Researcher: A proline sits in a loop at this site on an Actinomycetes stress protein, and a 78-residue minibinder lies against it.

The target sequence is MIRHILMIRWKDTFTDEIRAKWVDGLEKMQGAIPGLIHLSHGQDILKTEKSWDHVIIADFISVEDIAEYNTHPAHEAIKPYSLPNAAELAYVDFEIPQGQEHLS

The starting binder is SRAALEAAIARMLALILEYLRKKGVPDPEASLRRAAEPYVAQLREKFDRGEVVSRSDLSAAKYNIIEDALEENGLSVR

Folding the sequences together gives this model.
Amino acid sequence: MIRHILMIRWKDTFTDEIRAKWVDGLEKMQGAIPGLIHLSHGQDILKTEKSWDHVIIADFISVEDIAEYNTHPAHEAIKPYSLPNAAELAYVDFEIPQGQEHLS
Amino acid sequence: SRAALEAAIARMLALILEYLRKKGVPDPEASLRRAAEPYVAQLREKFDRGEVVSRSDLSAAKYNIIEDALEENGLSVR
């Protein structure tokens, strides 16, 4: 199973109104994308100079499913809220053992 | 509520069916029905015991159903 971690730093143009729409779209992706096993996300709480602003953690069956996720209409629908307003993106994709999927 | 659980299971199964079709499973409805049975039963039993059925429980069920359905058809998740 593949875990995708995305960290985001926002521009000042990422308003509360845009955040609400973006979060709603993230939540809806879990019920819309076949190859997406689990998605969680959260806002940073420490707010240090080294902190990022938001994290997305998404789990997939295979690397091929990440490519399909990236082009899925539900994912494309959230890009207008995030991409123009993101100052910086960082990501890593790594393999996790089968017994480490989201069991409680 | 029981209604919310059944709706979540139905949505999960619909996504799995779409996934199995994309992966070329020959009879994806039949494969889904066979592979899903034990895991759907486990989710319902957890609910009937008064325990919370979490998003993580549903995610684990989704992964296990797909893995078993692909394996039954000589396909791999790897």

How do they meet?

Modeller: The binder's first helix runs along the target's Pro34 loop to Asp65, while its third helix covers the target's Ile37, His38 and Ile61. All structures and outcomes here are computed rather than measured, so real binding may differ. Each mutant is compared with the incumbent, the best design so far.

Researcher: Does predicted binding rise after E18K?

Modeller: No, it falls sharply. The binder's Glu18, in the first helix, rests against the target's Pro34. Lysine reverses the charge, and the mutant cannot be placed reliably. A contact with uncharged proline does not explain that sensitivity.

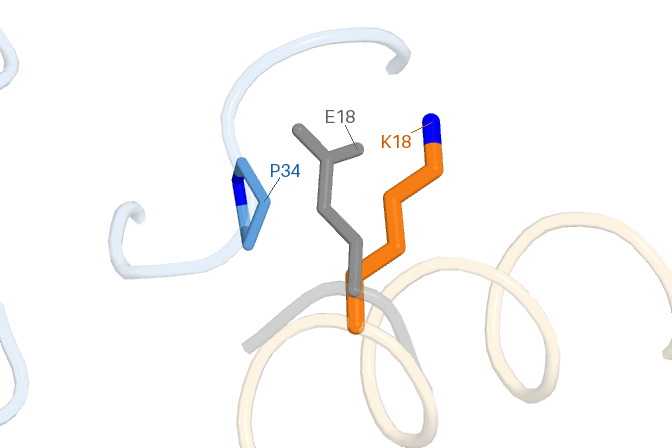
E18K is shown beside the target's Pro34, with the old side chain gray, the new one orange and target residues blue. Only one of the repeated predictions is pictured each time, with dashes for its possible hydrogen bonds; the text goes by what most predictions agree on, which may be fewer bonds.

Researcher: Is the L15W mutant expected to bind more tightly?

Modeller: No, predicted binding is far weaker. The binder's Leu15, a turn earlier, nestles against the target's Gly31, Ala32 and Pro34. Tryptophan leaves the docking uncertain, perhaps because its double ring is too bulky to lie so near the target's backbone.

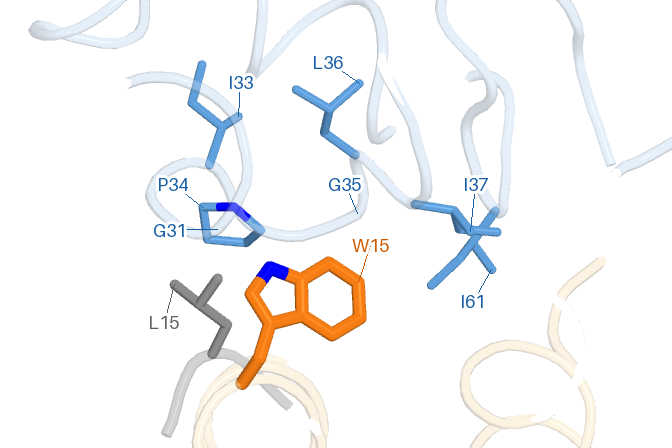
L15W is shown with the target's Gly31, Ile33 to Ile37, and Ile61.

Researcher: Should E18R keep, gain or lose binding in the model?

Modeller: It is likely to lose a great deal. No dependable arrangement emerges to replace the glutamate's contact with the target's Pro34. Both positive replacements fare badly, which suggests that charge matters here, possibly within the binder itself.

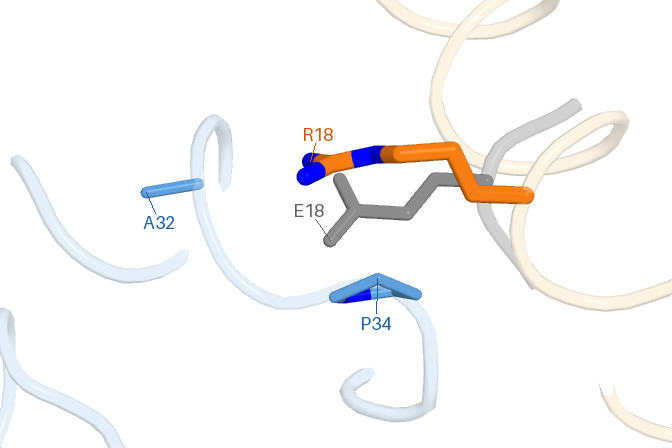
E18R is shown with the target's Ala32 and Pro34.

Researcher: Does the prediction favour L15V or disfavour it?

Modeller: It plainly disfavours it. Valine still touches the target's Pro34 but gives up Gly31 and Ala32. It is hydrophobic like leucine, but apparently too short to span the patch.

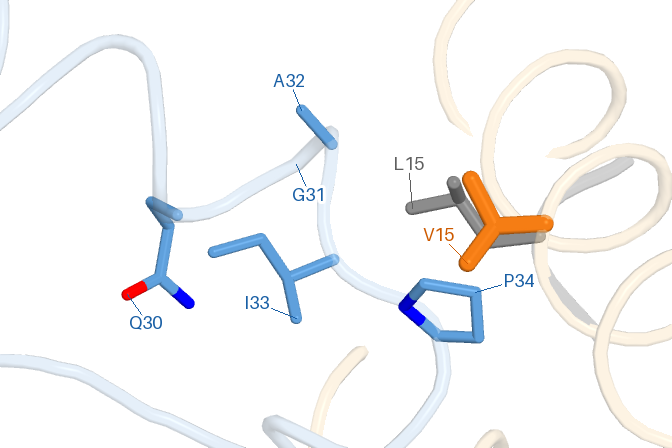
L15V is shown with the target's Gln30 to Pro34.

Researcher: After R11Y, how well is the binder expected to bind?

Modeller: Probably far less well. The binder's Arg11, in the first helix, lies against the target's Gly31, and with tyrosine the complex becomes uncertain. A stiff ring may fit worse than a flexible chain, though the lost charge could also matter.

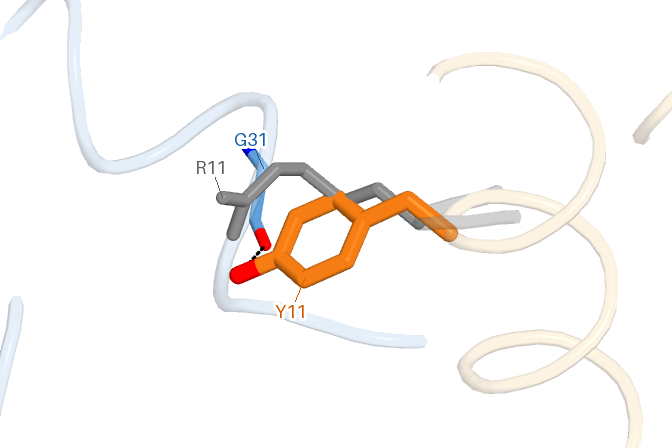
R11Y is shown beside the target's Gly31.

Researcher: Does modelled binding go up with S56R?

Modeller: Yes, it rises, and this mutant becomes the incumbent. The binder's Ser56, in the third helix, touches the target's His102, whereas arginine lies against His38. That contact may outweigh the drawback of approaching the target's Arg3, which is also positive.

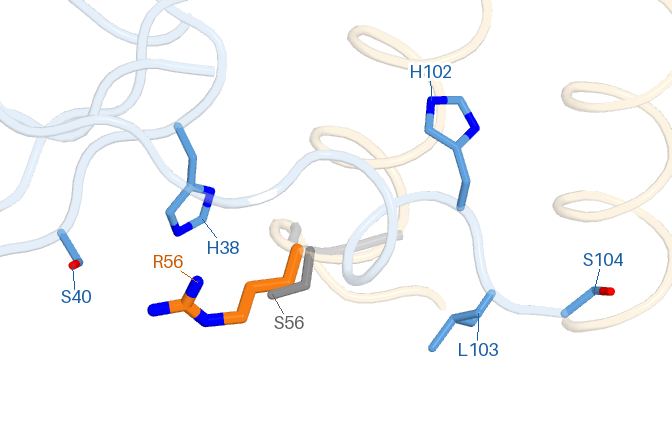
S56R is shown with the target's His38, Ser40, His102, Leu103 and Ser104.

Researcher: Does K22D give tighter predicted binding than this incumbent?

Modeller: No, it is expected to be much weaker. The binder's Lys22, in the first helix, only grazes the target's Pro34 and Glu68, yet aspartate leaves no trustworthy docking. A negative charge near Glu68 could be repelled, and aspartate also suits helices poorly.

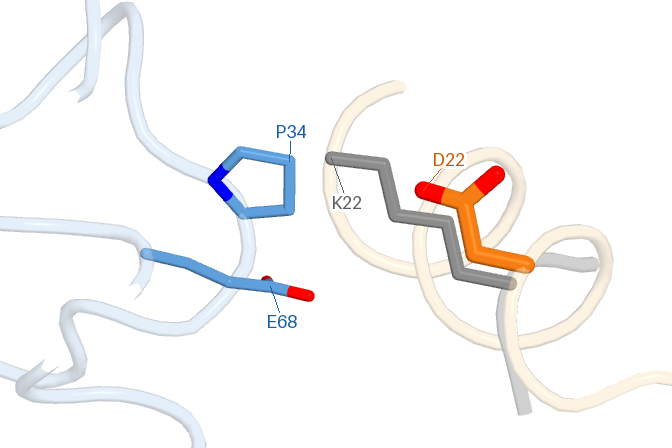
K22D is shown with the target's Pro34 and Glu68, the mutant overlaid on the earlier design's pose.

Researcher: Is V77S expected to keep, gain or lose binding?

Modeller: It is likely to gain, and it joins S56R in the incumbent. Val77, in the binder's closing loop, touches the target's Ile61, while serine makes no lasting contact. The contacts do not explain the gain, although a small polar residue may suit a solvent-exposed tail.

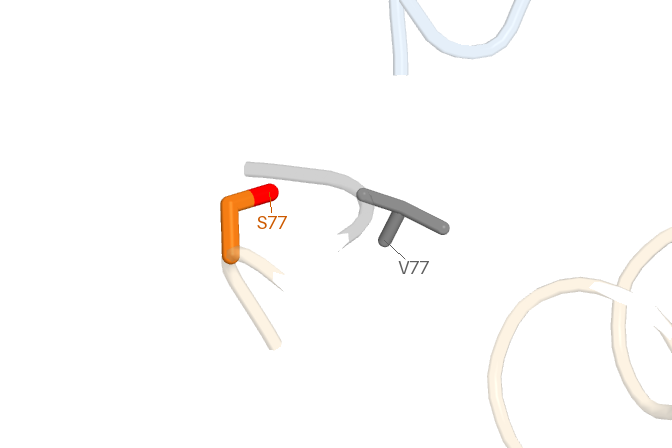
V77S is shown with the old binder overlaid on the new pose and no target residue near enough to draw.

Researcher: Does S59H favour or disfavour modelled binding?

Modeller: It strongly disfavours it. The binder's Ser59, in the third helix, sits against the target's Ile37 and His38, hydrogen bonding to His38 and the Ile37 backbone. With histidine, the placement is unreliable. The ring probably cannot fit where the small hydroxyl does.

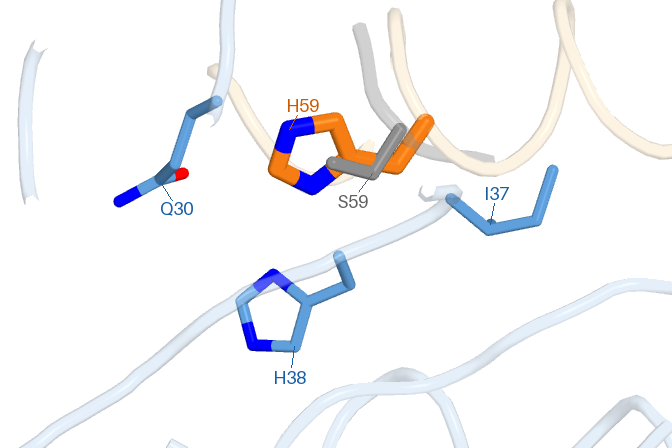
S59H is shown with the target's Gln30, Ile37 and His38.

Researcher: With L15V on the present incumbent, how good is predicted binding?

Modeller: Probably worse than the incumbent's, as before. Valine keeps only the target's Pro34. The binder's Arg11 also leaves Gly31, and its Lys23 loses a salt bridge to the target's Asp65. A new hydrogen bond from the binder's Ser59 to the target's Gln30 apparently cannot compensate.

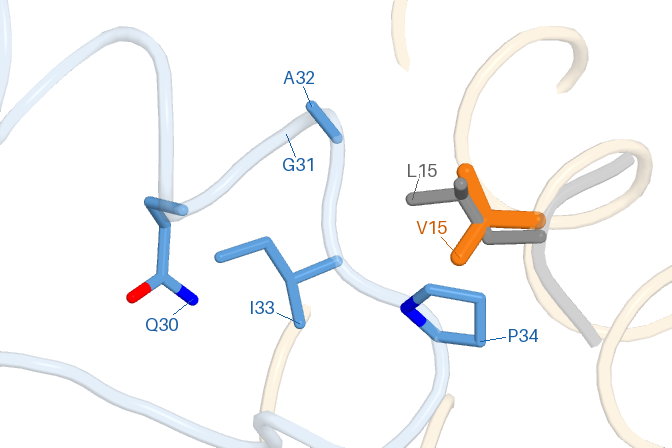
L15V is shown in this background with the target's Gln30 to Pro34.

Researcher: Does computed binding rise after Y63V?

Modeller: No, it drops steeply. The binder's Tyr63, in the third helix, covers the target's Met1, Ile61 and Gln98. Valine retains these and adds Ile37 and Glu101, while the binder's Arg56 picks up the target's His102. However, the binder's Lys62 loses its hydrogen bond to the target's Ile33 backbone. Touching more residues need not mean fitting better, and the broad ring probably fills this space more fully.

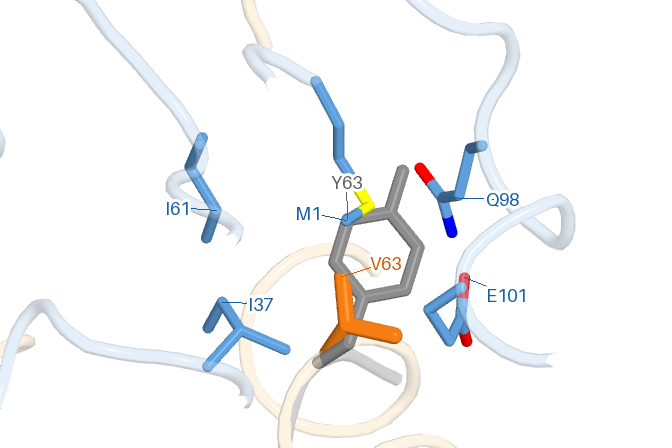
Y63V is shown with the target's Met1, Ile37, Ile61, Gln98 and Glu101.

Researcher: Is E67K predicted to bind more tightly?

Modeller: No, expected binding is essentially unchanged, so the incumbent stays. The binder's Glu67, in the third helix, now just brushes the target's Ile61, and lysine finds no steady partner. This position seems peripheral enough to tolerate either charge.

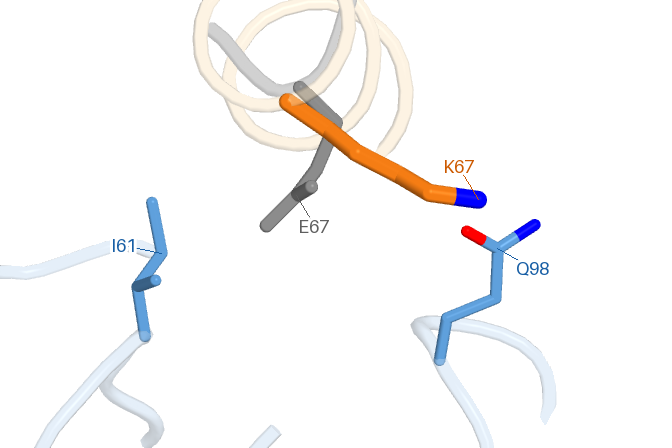
E67K is shown with the target's Ile61 and Gln98.

Researcher: Does the model expect R55Q to keep, gain or lose binding?

Modeller: It is likely to gain, and the mutation is carried forward. The binder's Arg55, in the third helix, touches the target's His38 and hydrogen bonds to the Leu39 backbone. Glutamine gives up that bond but rests against both Gln30 and His38. It may fit more neatly, or ease the crowding of positive charge beside the binder's Arg56.

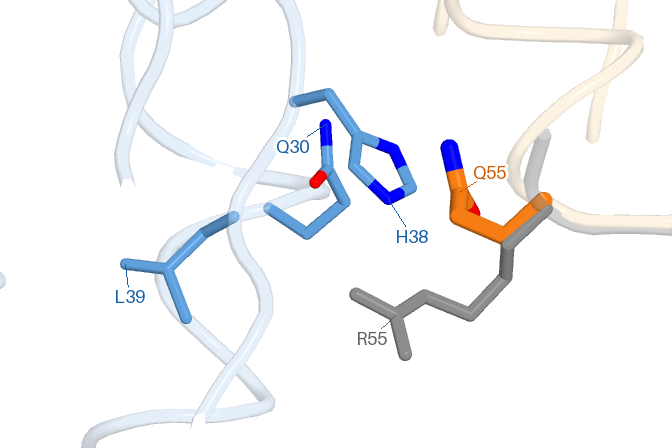
R55Q is shown with the target's Gln30, His38 and Leu39.

Researcher: Is L15F favoured or disfavoured in the prediction?

Modeller: It is heavily disfavoured. Leucine's fit against the target's Gly31, Ala32 and Pro34 gives way to an uncertain complex. Taken with tryptophan and valine, this suggests a narrow size window, with rings too bulky and valine too short.

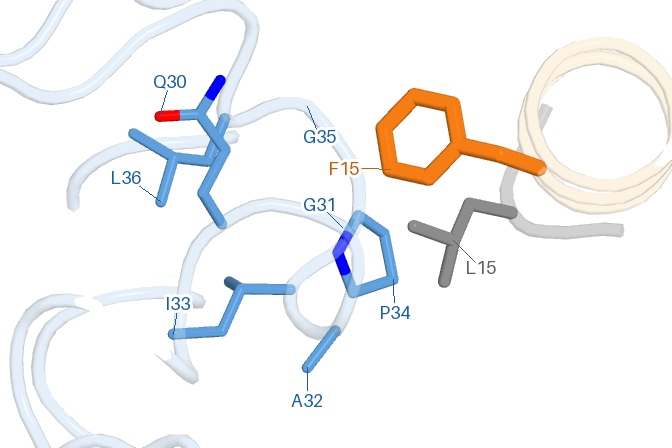
L15F is shown with the target's Gln30 to Leu36.

Researcher: After K23Y, how well should it bind in the model?

Modeller: Probably much less well. The binder's Lys23, in the first helix, forms a salt bridge with the target's Asp65. Neutral tyrosine cannot supply that pairing, which may be why no convincing placement emerges.

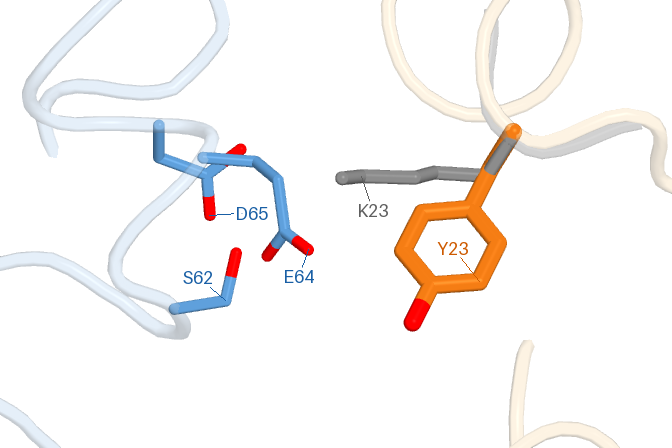
K23Y is shown with the target's Ser62, Glu64 and Asp65, the mutant overlaid on the earlier design's pose.

Researcher: Does predicted binding rise with I66M?

Modeller: No, it stays about flat, and the incumbent stands. In the third helix, methionine meets the target's Ile61 just as isoleucine does. The binder's Arg56 gains a salt bridge to the target's Asp59 and its Glu67 settles against Ile61, but its Lys62 slips off the target's Ile37. These shifts may roughly cancel.

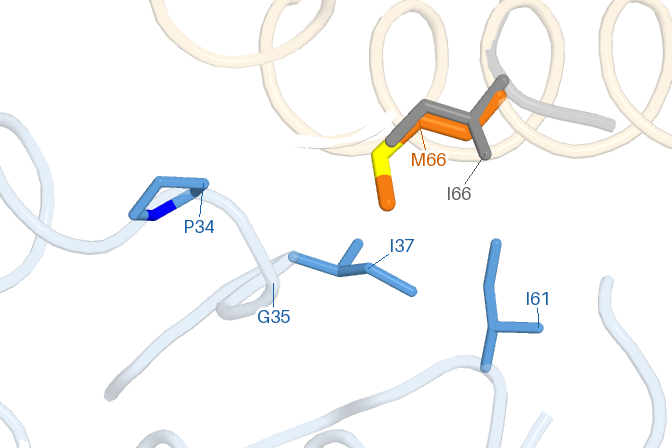
I66M is shown with the target's Pro34, Gly35, Ile37 and Ile61.

Researcher: Which design comes out best overall?

Modeller: The R55Q/S56R/V77S mutant, which has a confidently modelled interface and is predicted to bind far better than the starting design.

Its sequence is SRAALEAAIARMLALILEYLRKKGVPDPEASLRRAAEPYVAQLREKFDRGEVVSQRDLSAAKYNIIEDALEENGLSSR

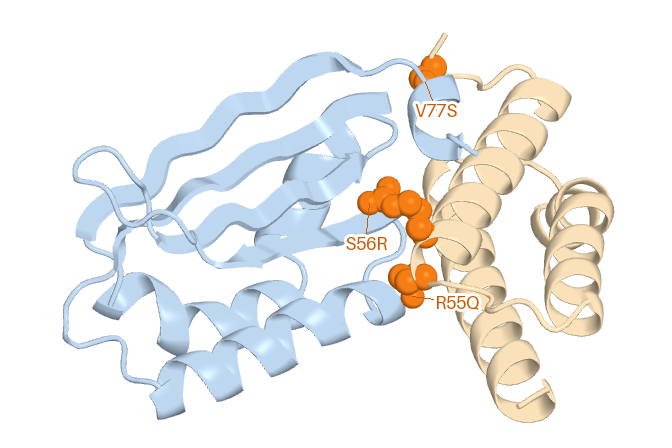
The final complex shows the target in pale blue and the binder in pale orange, with side chains that differ from the start as orange spheres.

Researcher: What does this target want from a binder?

Modeller: The predictions favour a close fit around the target's Pro34 loop, with a medium aliphatic side chain at the binder's Leu15, flanked by Arg11 and Glu18. They also favour positive lysines at binder positions 22 and 23, near the target's Glu68 and Asp65.

On the third helix, they favour small, hydrogen-bonding Ser59, a broad ring at Tyr63, and Gln55 alongside Arg56. Binder position 66 accepts isoleucine or methionine, position 67 accepts either charge, and position 77 prefers serine to valine. The binder's Tyr19 hydrogen bonds to the target's Asp65, and its Lys62 to the loop backbone, though neither is tested by mutation.

The changes to avoid in the binder, according to the predictions, are rings at positions 11, 15, 23 or 59, valine at 15 or 63, positive charge at 18, and aspartate at 22.